The target is a DUF6876 domain-containing protein from Xanthocytophaga, and the sequence used here may represent just one domain of it. The site combines a helical surface, carrying both charged and hydrophobic side chains, with neighboring strands and loops.

Target sequence: MIASSMNESSSNGSSNRIPNLNQQLAHFTGSEYYYRHMLSRLYYTEGVQYLAQTYRCYWLLDKILIEAALNKNLLKEDFQVWKLTWLREDVFELHCLDGNDRELFKEVIPYSDFVADHLTLWFSDGVLLLPTEY

Starting nanobody (VHH) sequence: QVQLQESGGGLVQAGGSLRLSCKASGISVSDYAMTWYRQAPGKERELVALITTGNYIATVDSVKGRFTISRDNVQNTVYLEMNNLKPEDTAVYYCNAVDMPRRVEYWGQGTQVTVSS

The two are predicted to dock like this:
């Protein structure tokens, strides 16, 4: 995703950054329809679909759900907290914790045009969702 | 017309090697997430390995270190190199292409891999 999207990436500059994207998404309080993630066969909510489409971050869904489906350290974890955090410039950190703040996964994302400083998603019982949709 | 055509399957003794090929027509393999799945008799189809458009690679734990997925954009072909094969690797192997934003998915017809003990 990162290398293949560089020519089409919008600037991830200093203007228009969103401090916490979850606040923009707080109106999603549940989901009637669950989308199947075609690569992992796991599911995600209407709020996550809106996030992916509106902020062009299907790569993030791919990353999270493929790890959730295949990474042995995550397979037994019914509840996962996924945090995407801006570090500097175009660099982000993707972090997964269990429900007790124990680190399960951590990776530096060397380039993304994602426009927010912070985003938290939850993964519960095979479904990626916004915290407000729980 | 989009087609994914698998080849390279066959009968091999345990410990042996095979290379599967998935040649695409009608799409470019560089524009799709490409996945190998397998299905053993009486079991559900399972993901084996994938490579995304951004070259992120993931592999199921049971084949990690033995199987390697790769993509050749010039030949428009995705490969699965399978080494140190075991009888439990016996299955029909399927090539899959996905464009998540458009929710488009294509499947090949499958190629049989049989590993004898």
């Amino acid at each position: 995703m990162i290398a293949s999207s560089m020519n089409e990436s919008s600037s991830n500059g200093s203007s228009n950054r969103i401090p916490n994207l979850n606040q923009q998404l707080a109106h999603f309080t549940g989901s009637e329809y669950y989308y199947r993630h075609m690569l992992s066969r796991l599911y995600y909510t209407e709020g996550v679909q809106y996030l992916a489409q509106t902020y062009r971050c299907y790569w993030l869904l791919d990353k999270i759900l493929i790890e959730a489906a295949l990474n042995k350290n995550l397979l037994k974890e019914d509840f996962q907290v996924w945090k995407l955090t801006w570090l500097r410039e175009d660099v982000f950190e993707l972090h997964c914790l269990d429900g007790n703040d124990r680190e399960l996964f951590k990776e530096v994302i060397p380039y993304s045009d994602f426009v927010a400083d912070h985003l938290t998603l939850w993964f519960s019982d095979g479904v990626l969702l916004l915290p407000t949709e729980y | 017309q989009v087609q994914l055509q698998e080849s390279g399957g066959g009968l091999v003794q345990a410990g042996g090697s095979l290379r599967l090929s998935c040649k695409a027509s009608g799409i470019s393999v560089s524009d799709y997430a490409m996945t190998w799945y397998r299905q053993a008799p009486g079991k559900e189809r399972e993901l084996v390995a994938l490579i995304t458009t951004g070259n992120y690679i993931a592999t199921v734990d049971s084949v990690k270190g033995r199987f390697t997925i790769s993509r050749d954009n010039v030949q428009n072909t995705v490969y699965l190199e399978m080494n140190n094969l075991k009888p439990e690797d016996t299955a029909v192997y399927y090539c899959n292409a996905v464009d998540m934003p458009r929710r488009v998915e294509y499947w090949g017809q499958g190629t049989q891999v049989t590993v004898s003990s």

Residues are numbered sequentially along each chain, not by an antibody scheme. All structures and effects on binding are computational calls, based on predicted complexes and not on measurement. Each variant is made from the running best and compared with it. At the outset, the binder's CDR2 lies against target Lys63, Ile66 and Glu67, its CDR3 covers a patch including target Met38, Tyr44 and Tyr58, and its framework reaches target Leu39, Arg41 and Leu70.

Y56F, in CDR2, ranks about level with the starting design and is not kept. Binder Tyr56 packs against target Lys63 and Ile66 and hydrogen-bonds to Glu67. Phenylalanine gives up that bond but retains the packing and adds contact with target Met1, suggesting that the hydroxyl is dispensable.

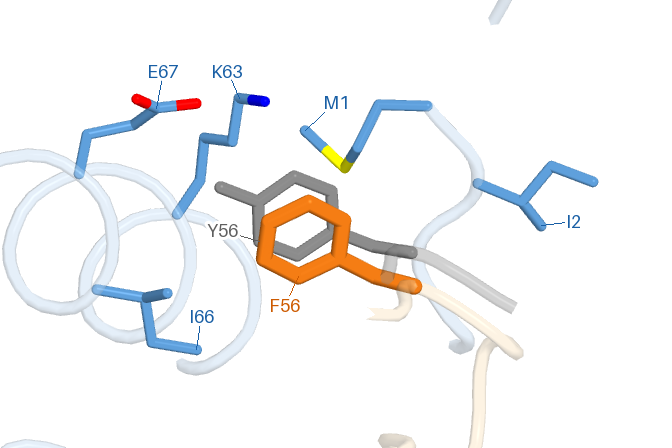
Y56F beside target Met1, Lys63, Ile66 and Glu67, with the old side chain in gray, the new one in orange and target residues in blue. These views use one predicted model apiece and draw its polar contacts as dashes; the text goes by what most predictions agree on, which may be fewer bonds.

Y56I ranks worse. Isoleucine makes no persistent contact with the target, and new packing of binder Arg103 on target Tyr35 does not compensate. Hydrophobicity alone appears insufficient, perhaps because a short, branched side chain lacks the reach and flat face of a ring.

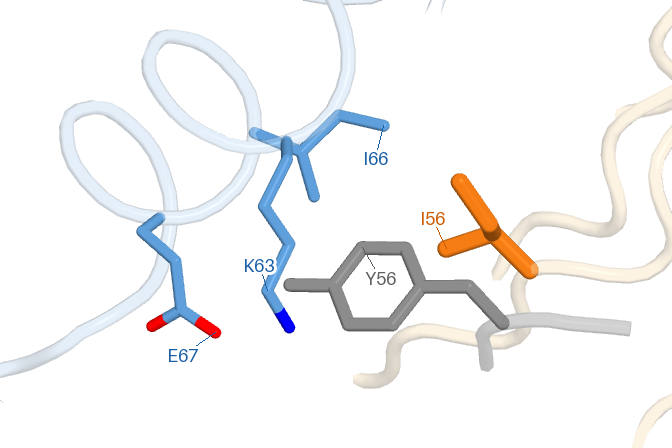
Y56I with target Lys63, Ile66 and Glu67.

With M100T, in CDR3, the modelled interface improves, and this variant becomes the running best. Binder Met100 spreads across target His37, Met38, Tyr44 and Tyr58, whereas threonine packs on Tyr58 and hydrogen-bonds to Asp62. Elsewhere, binder Tyr37 loses its hydrogen bond to target Arg41, and binder Arg103 loses those to the target's Arg36 backbone and Tyr44. A compact side chain may seat the loop more comfortably, although the contacts alone do not explain the gain.

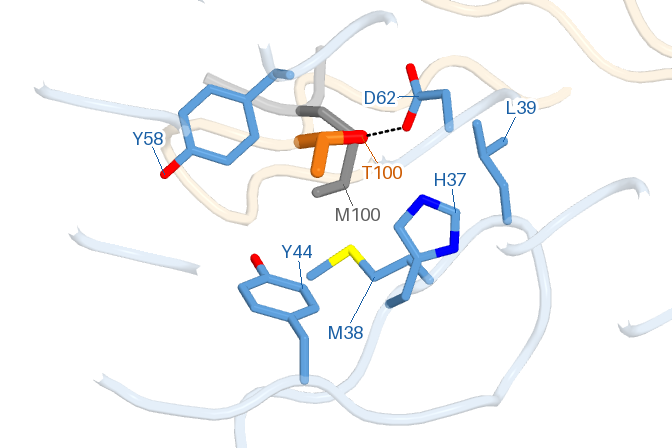
M100T among target His37, Met38, Tyr44, Tyr58 and Asp62.

S28L, in CDR1, leaves the ranking essentially unchanged and is set aside. Neither serine nor leucine engages the target consistently, so the added hydrophobic surface has no evident partner.

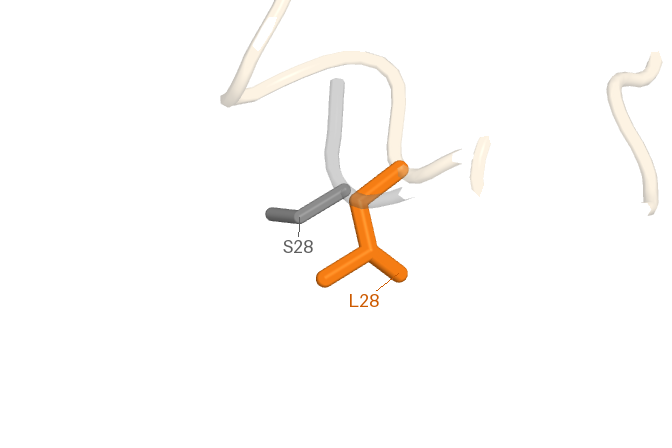
S28L, with no target residue near enough to be drawn.

Y56K is strongly disfavored by the calculation. The variant yields no reliable binding pose, so its contacts cannot be interpreted. Plausibly, lysine both removes the ring from target Lys63 and Ile66 and brings a positive charge toward Lys63.

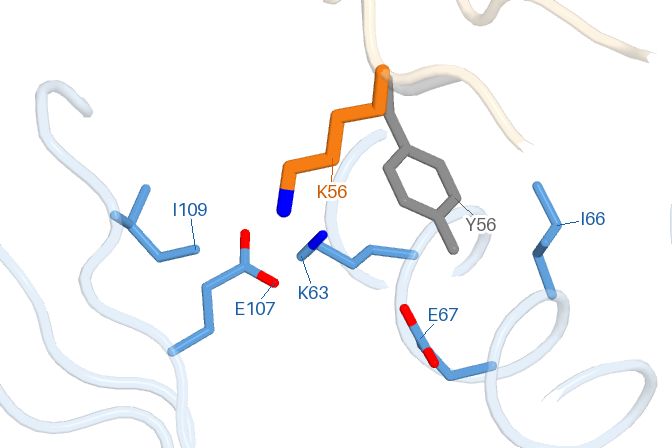
Y56K superimposed on the earlier design's pose, near target Lys63, Ile66 and Glu67.

R103Q, in CDR3, outperforms the running best in silico and is carried forward alongside M100T. In the Thr100 background, binder Arg103 hydrogen-bonds to target Tyr33 and packs on Tyr35. Glutamine instead packs on target Met38 and hydrogen-bonds to the Arg36 backbone and Tyr44, restoring bonds this position makes in the starting design. The shorter, neutral amide seems to fit these partners well, and the gain comes even though binder Thr100 loses its bond to target Asp62.

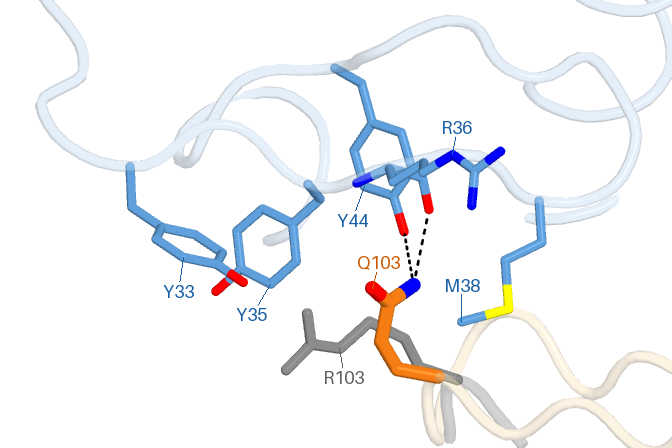
R103Q with target Tyr33, Tyr35, Arg36, Met38 and Tyr44.

T52H, in CDR2, scores far below the running best. Binder Thr52 only grazes target Leu39, Asp62 and Ile66. Histidine forms a hydrogen bond to Asp62, as does binder Thr100, and binder Tyr37 gains one to the target's Leu39 backbone. However, binder Tyr56 loses its packing on target Ile66 and its bond to Glu67, suggesting that added bulk at position 52 unseats the nearby ring.

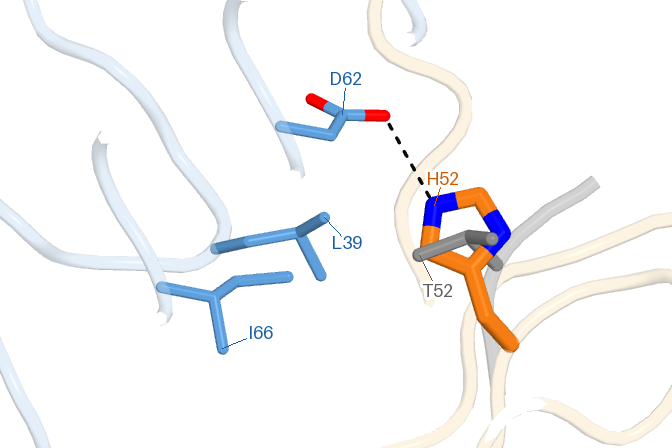
T52H beside target Leu39, Asp62 and Ile66.

With Y56R, the modelled interface deteriorates sharply. The tyrosine's packing and hydrogen bond disappear, and arginine places its positive charge close to target Lys63. Lost packing and repulsion probably both contribute, and a hydrogen bond gained between binder Tyr37 and the target's Leu39 backbone does not offset them.

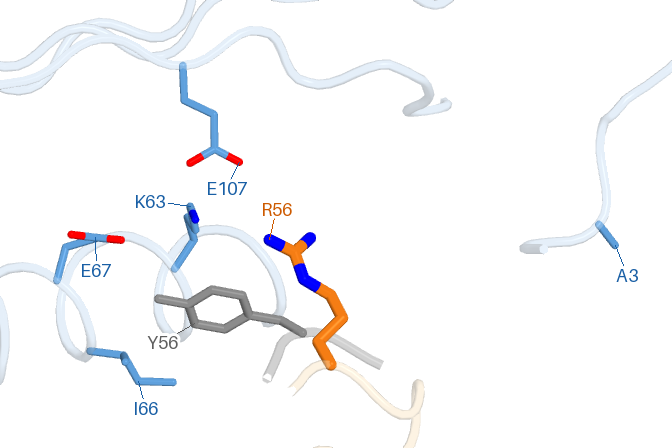
Y56R near target Lys63, Ile66 and Glu67.

T52K ranks much worse. Unlike the lightly engaged threonine, lysine packs against target Asp62 and forms a salt bridge with it, while binder Tyr37 gains contacts with target Met38, Leu39 and Arg41. Yet binder Tyr56 loses its packing on target Lys63 and its bond to Glu67. As with histidine, a larger residue appears to reach Asp62 at the expense of the ring's position.

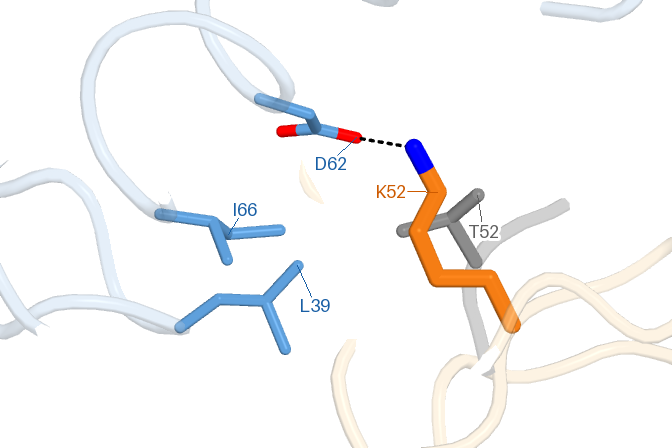
T52K with target Leu39, Asp62 and Ile66.

P101R, in CDR3, underperforms in silico. Arginine packs on target Tyr58, as proline does, and binder Thr100 regains its hydrogen bond to target Asp62. These contacts do not account for the decline. One possibility is that proline's restricted backbone helps hold the loop in shape.

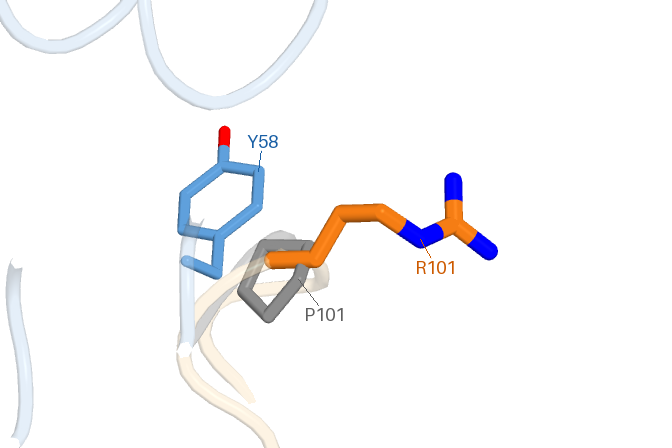
P101R beside target Tyr58.

V104F, also in CDR3, scores on a par with the running best and is not adopted. Both side chains merely brush target Met38, while the packing of binder Gln103 shifts from Met38 to target Tyr35. The position seems peripheral enough to accept a ring without profiting from it.

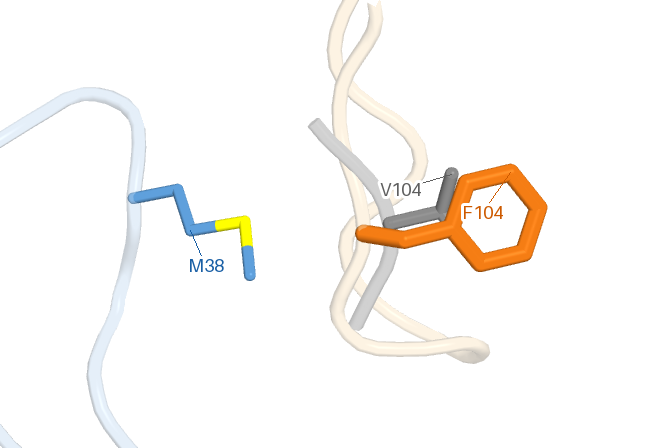
V104F near target Met38.

P101V scores well below the running best. Valine preserves proline's contact with target Tyr58, but the neighboring binder Thr100 no longer packs on that ring. With a long, charged replacement and a small, hydrophobic one both disfavored, proline's contribution is likely to be conformational.

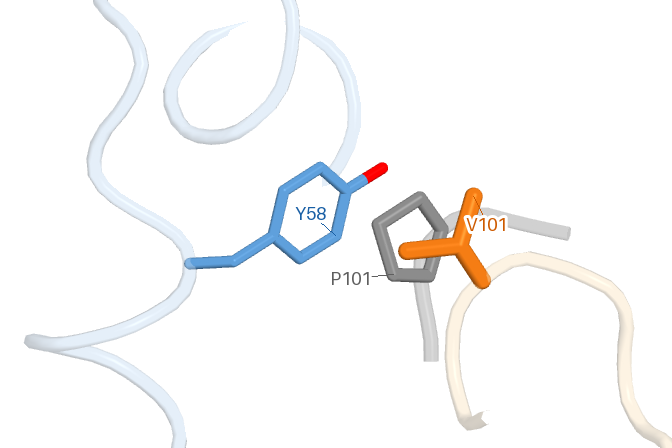
P101V beside target Tyr58.

Q103E is disfavored by the calculation. Glutamate loses glutamine's hydrogen bonds to the target's Arg36 backbone and Tyr44, and makes only glancing contact with target Tyr35 and Met38. The two side chains are nearly the same shape, but a carboxylate cannot donate a hydrogen bond and is costly to remove from water. Donor ability, which both arginine and glutamine have, may therefore matter here.

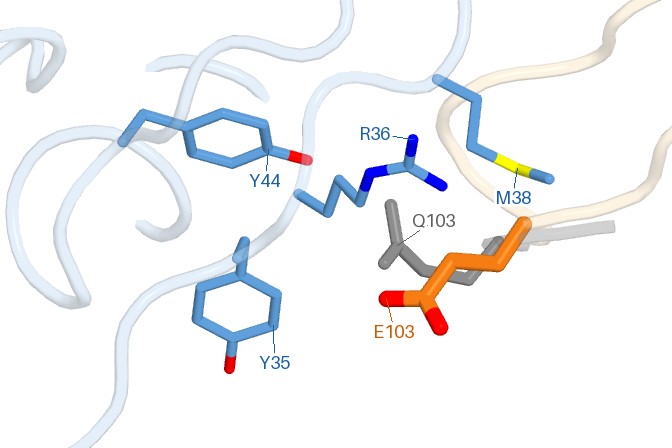
Q103E with target Tyr35, Arg36, Met38 and Tyr44.

Y56S ranks far worse. Serine retains a hydroxyl but makes no lasting contact with target Lys63, Ile66 or Glu67. Because this small, neutral residue also fares badly, charge is unlikely to be the whole explanation for the lysine and arginine results. The feature missing from every disfavored replacement is the aromatic ring.

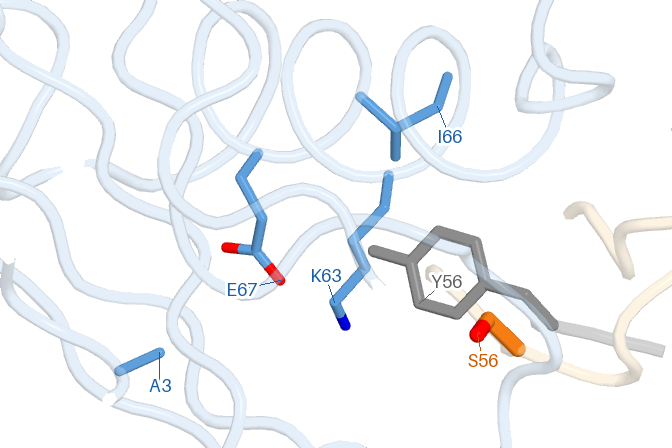
Y56S with target Lys63, Ile66 and Glu67.

With T100R, the modelled interface deteriorates markedly. In the running best, binder Thr100 packs on target Tyr44 and Tyr58; arginine trades this for packing and a salt bridge with target Asp62. Binder Pro101 also loses contact with target Tyr58, and binder Tyr56 loses its bond to target Glu67. Threonine thus outranks both longer residues examined, consistent with limited room at this position.

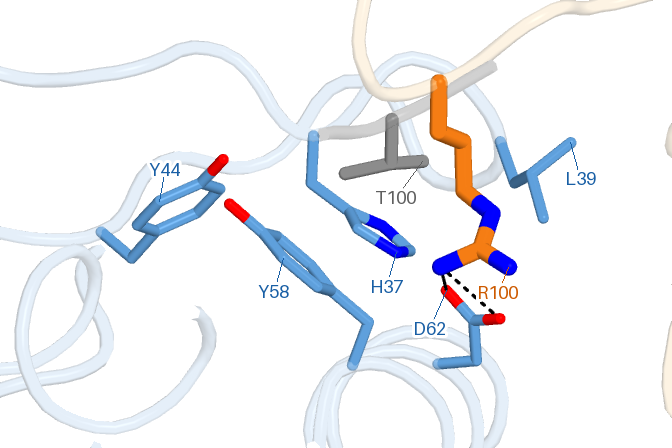
T100R among target His37, Tyr44, Tyr58 and Asp62.

A33G, in CDR1, is favored by the calculation and joins M100T/R103Q in the running best. Binder Ala33 packs on target Leu39, which glycine hardly touches. However, binder Thr52 now packs on Leu39, and binder Thr100 gains contact with target His37. Removing the methyl group may let the surrounding loops settle closer to the target.

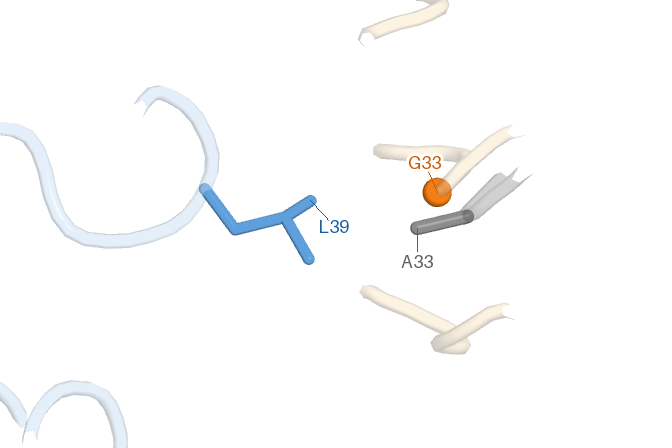
A33G beside target Leu39.

L50I, in CDR2, ranks about the same and is not retained. Isoleucine keeps leucine's packing on target Ile66 and adds Leu39. Binder Tyr56 gains packing on target Glu67, and binder Gln103 gains a hydrogen bond to target Tyr44, a bond absent from the current running best. In exchange, binder Thr52 loses its packing on target Leu39, and binder Thr100 loses its packing on target His37 and Tyr44. The gains and losses appear to cancel.

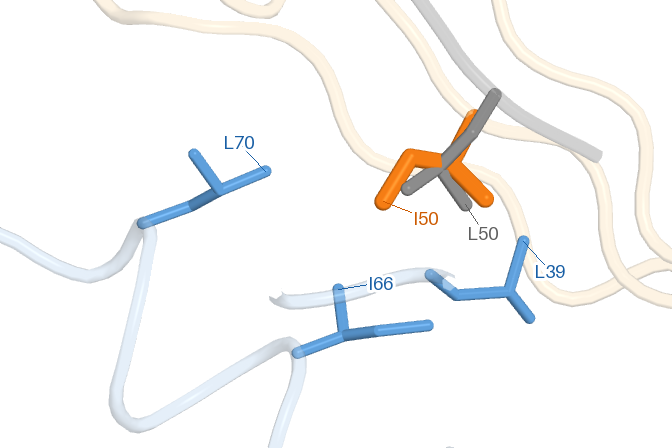
L50I with target Leu39, Ile66 and Leu70.

The best design overall is A33G/M100T/R103Q, which ranks far above the starting nanobody and has a confidently predicted interface.

Final sequence: QVQLQESGGGLVQAGGSLRLSCKASGISVSDYGMTWYRQAPGKERELVALITTGNYIATVDSVKGRFTISRDNVQNTVYLEMNNLKPEDTAVYYCNAVDTPRQVEYWGQGTQVTVSS

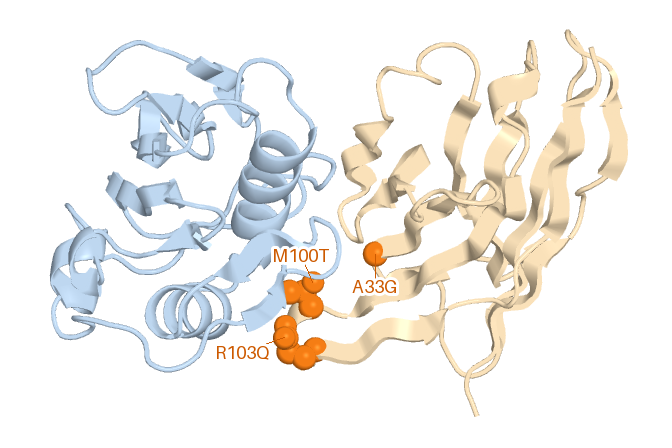
The final complex, with the target in pale blue, the binder in pale orange and side chains that differ from the start as orange spheres.

Against this target, the predictions favor an aromatic ring at binder position 56, either tyrosine or phenylalanine, lying on target Lys63 and Ile66. Nearby, position 50 accepts leucine or isoleucine against Ile66. In CDR3, they favor compact threonine at 100 against target His37, Tyr44 and Tyr58, proline at 101 against Tyr58, and neutral glutamine at 103, hydrogen-bonded to the target's Arg36 backbone. Small residues, glycine at 33 and threonine at 52, are preferred around target Leu39.

The modelled interface also rests on binder residues that were never varied, so their alternatives remain unknown. Val98 packs on target Met38 and Leu39, Leu47 packs on target Leu70, and Tyr37 and Glu105 engage target Arg41 through a hydrogen bond and a salt bridge, respectively.

The calculations disfavor nonaromatic residues at binder position 56, replacement of Pro101 and a carboxylate at 103, while added bulk at 28 or 104 brings no predicted benefit. They also weigh against reaching for target Asp62 with larger side chains at 52 or 100, where each new polar contact comes with lost packing and a much poorer modelled interface.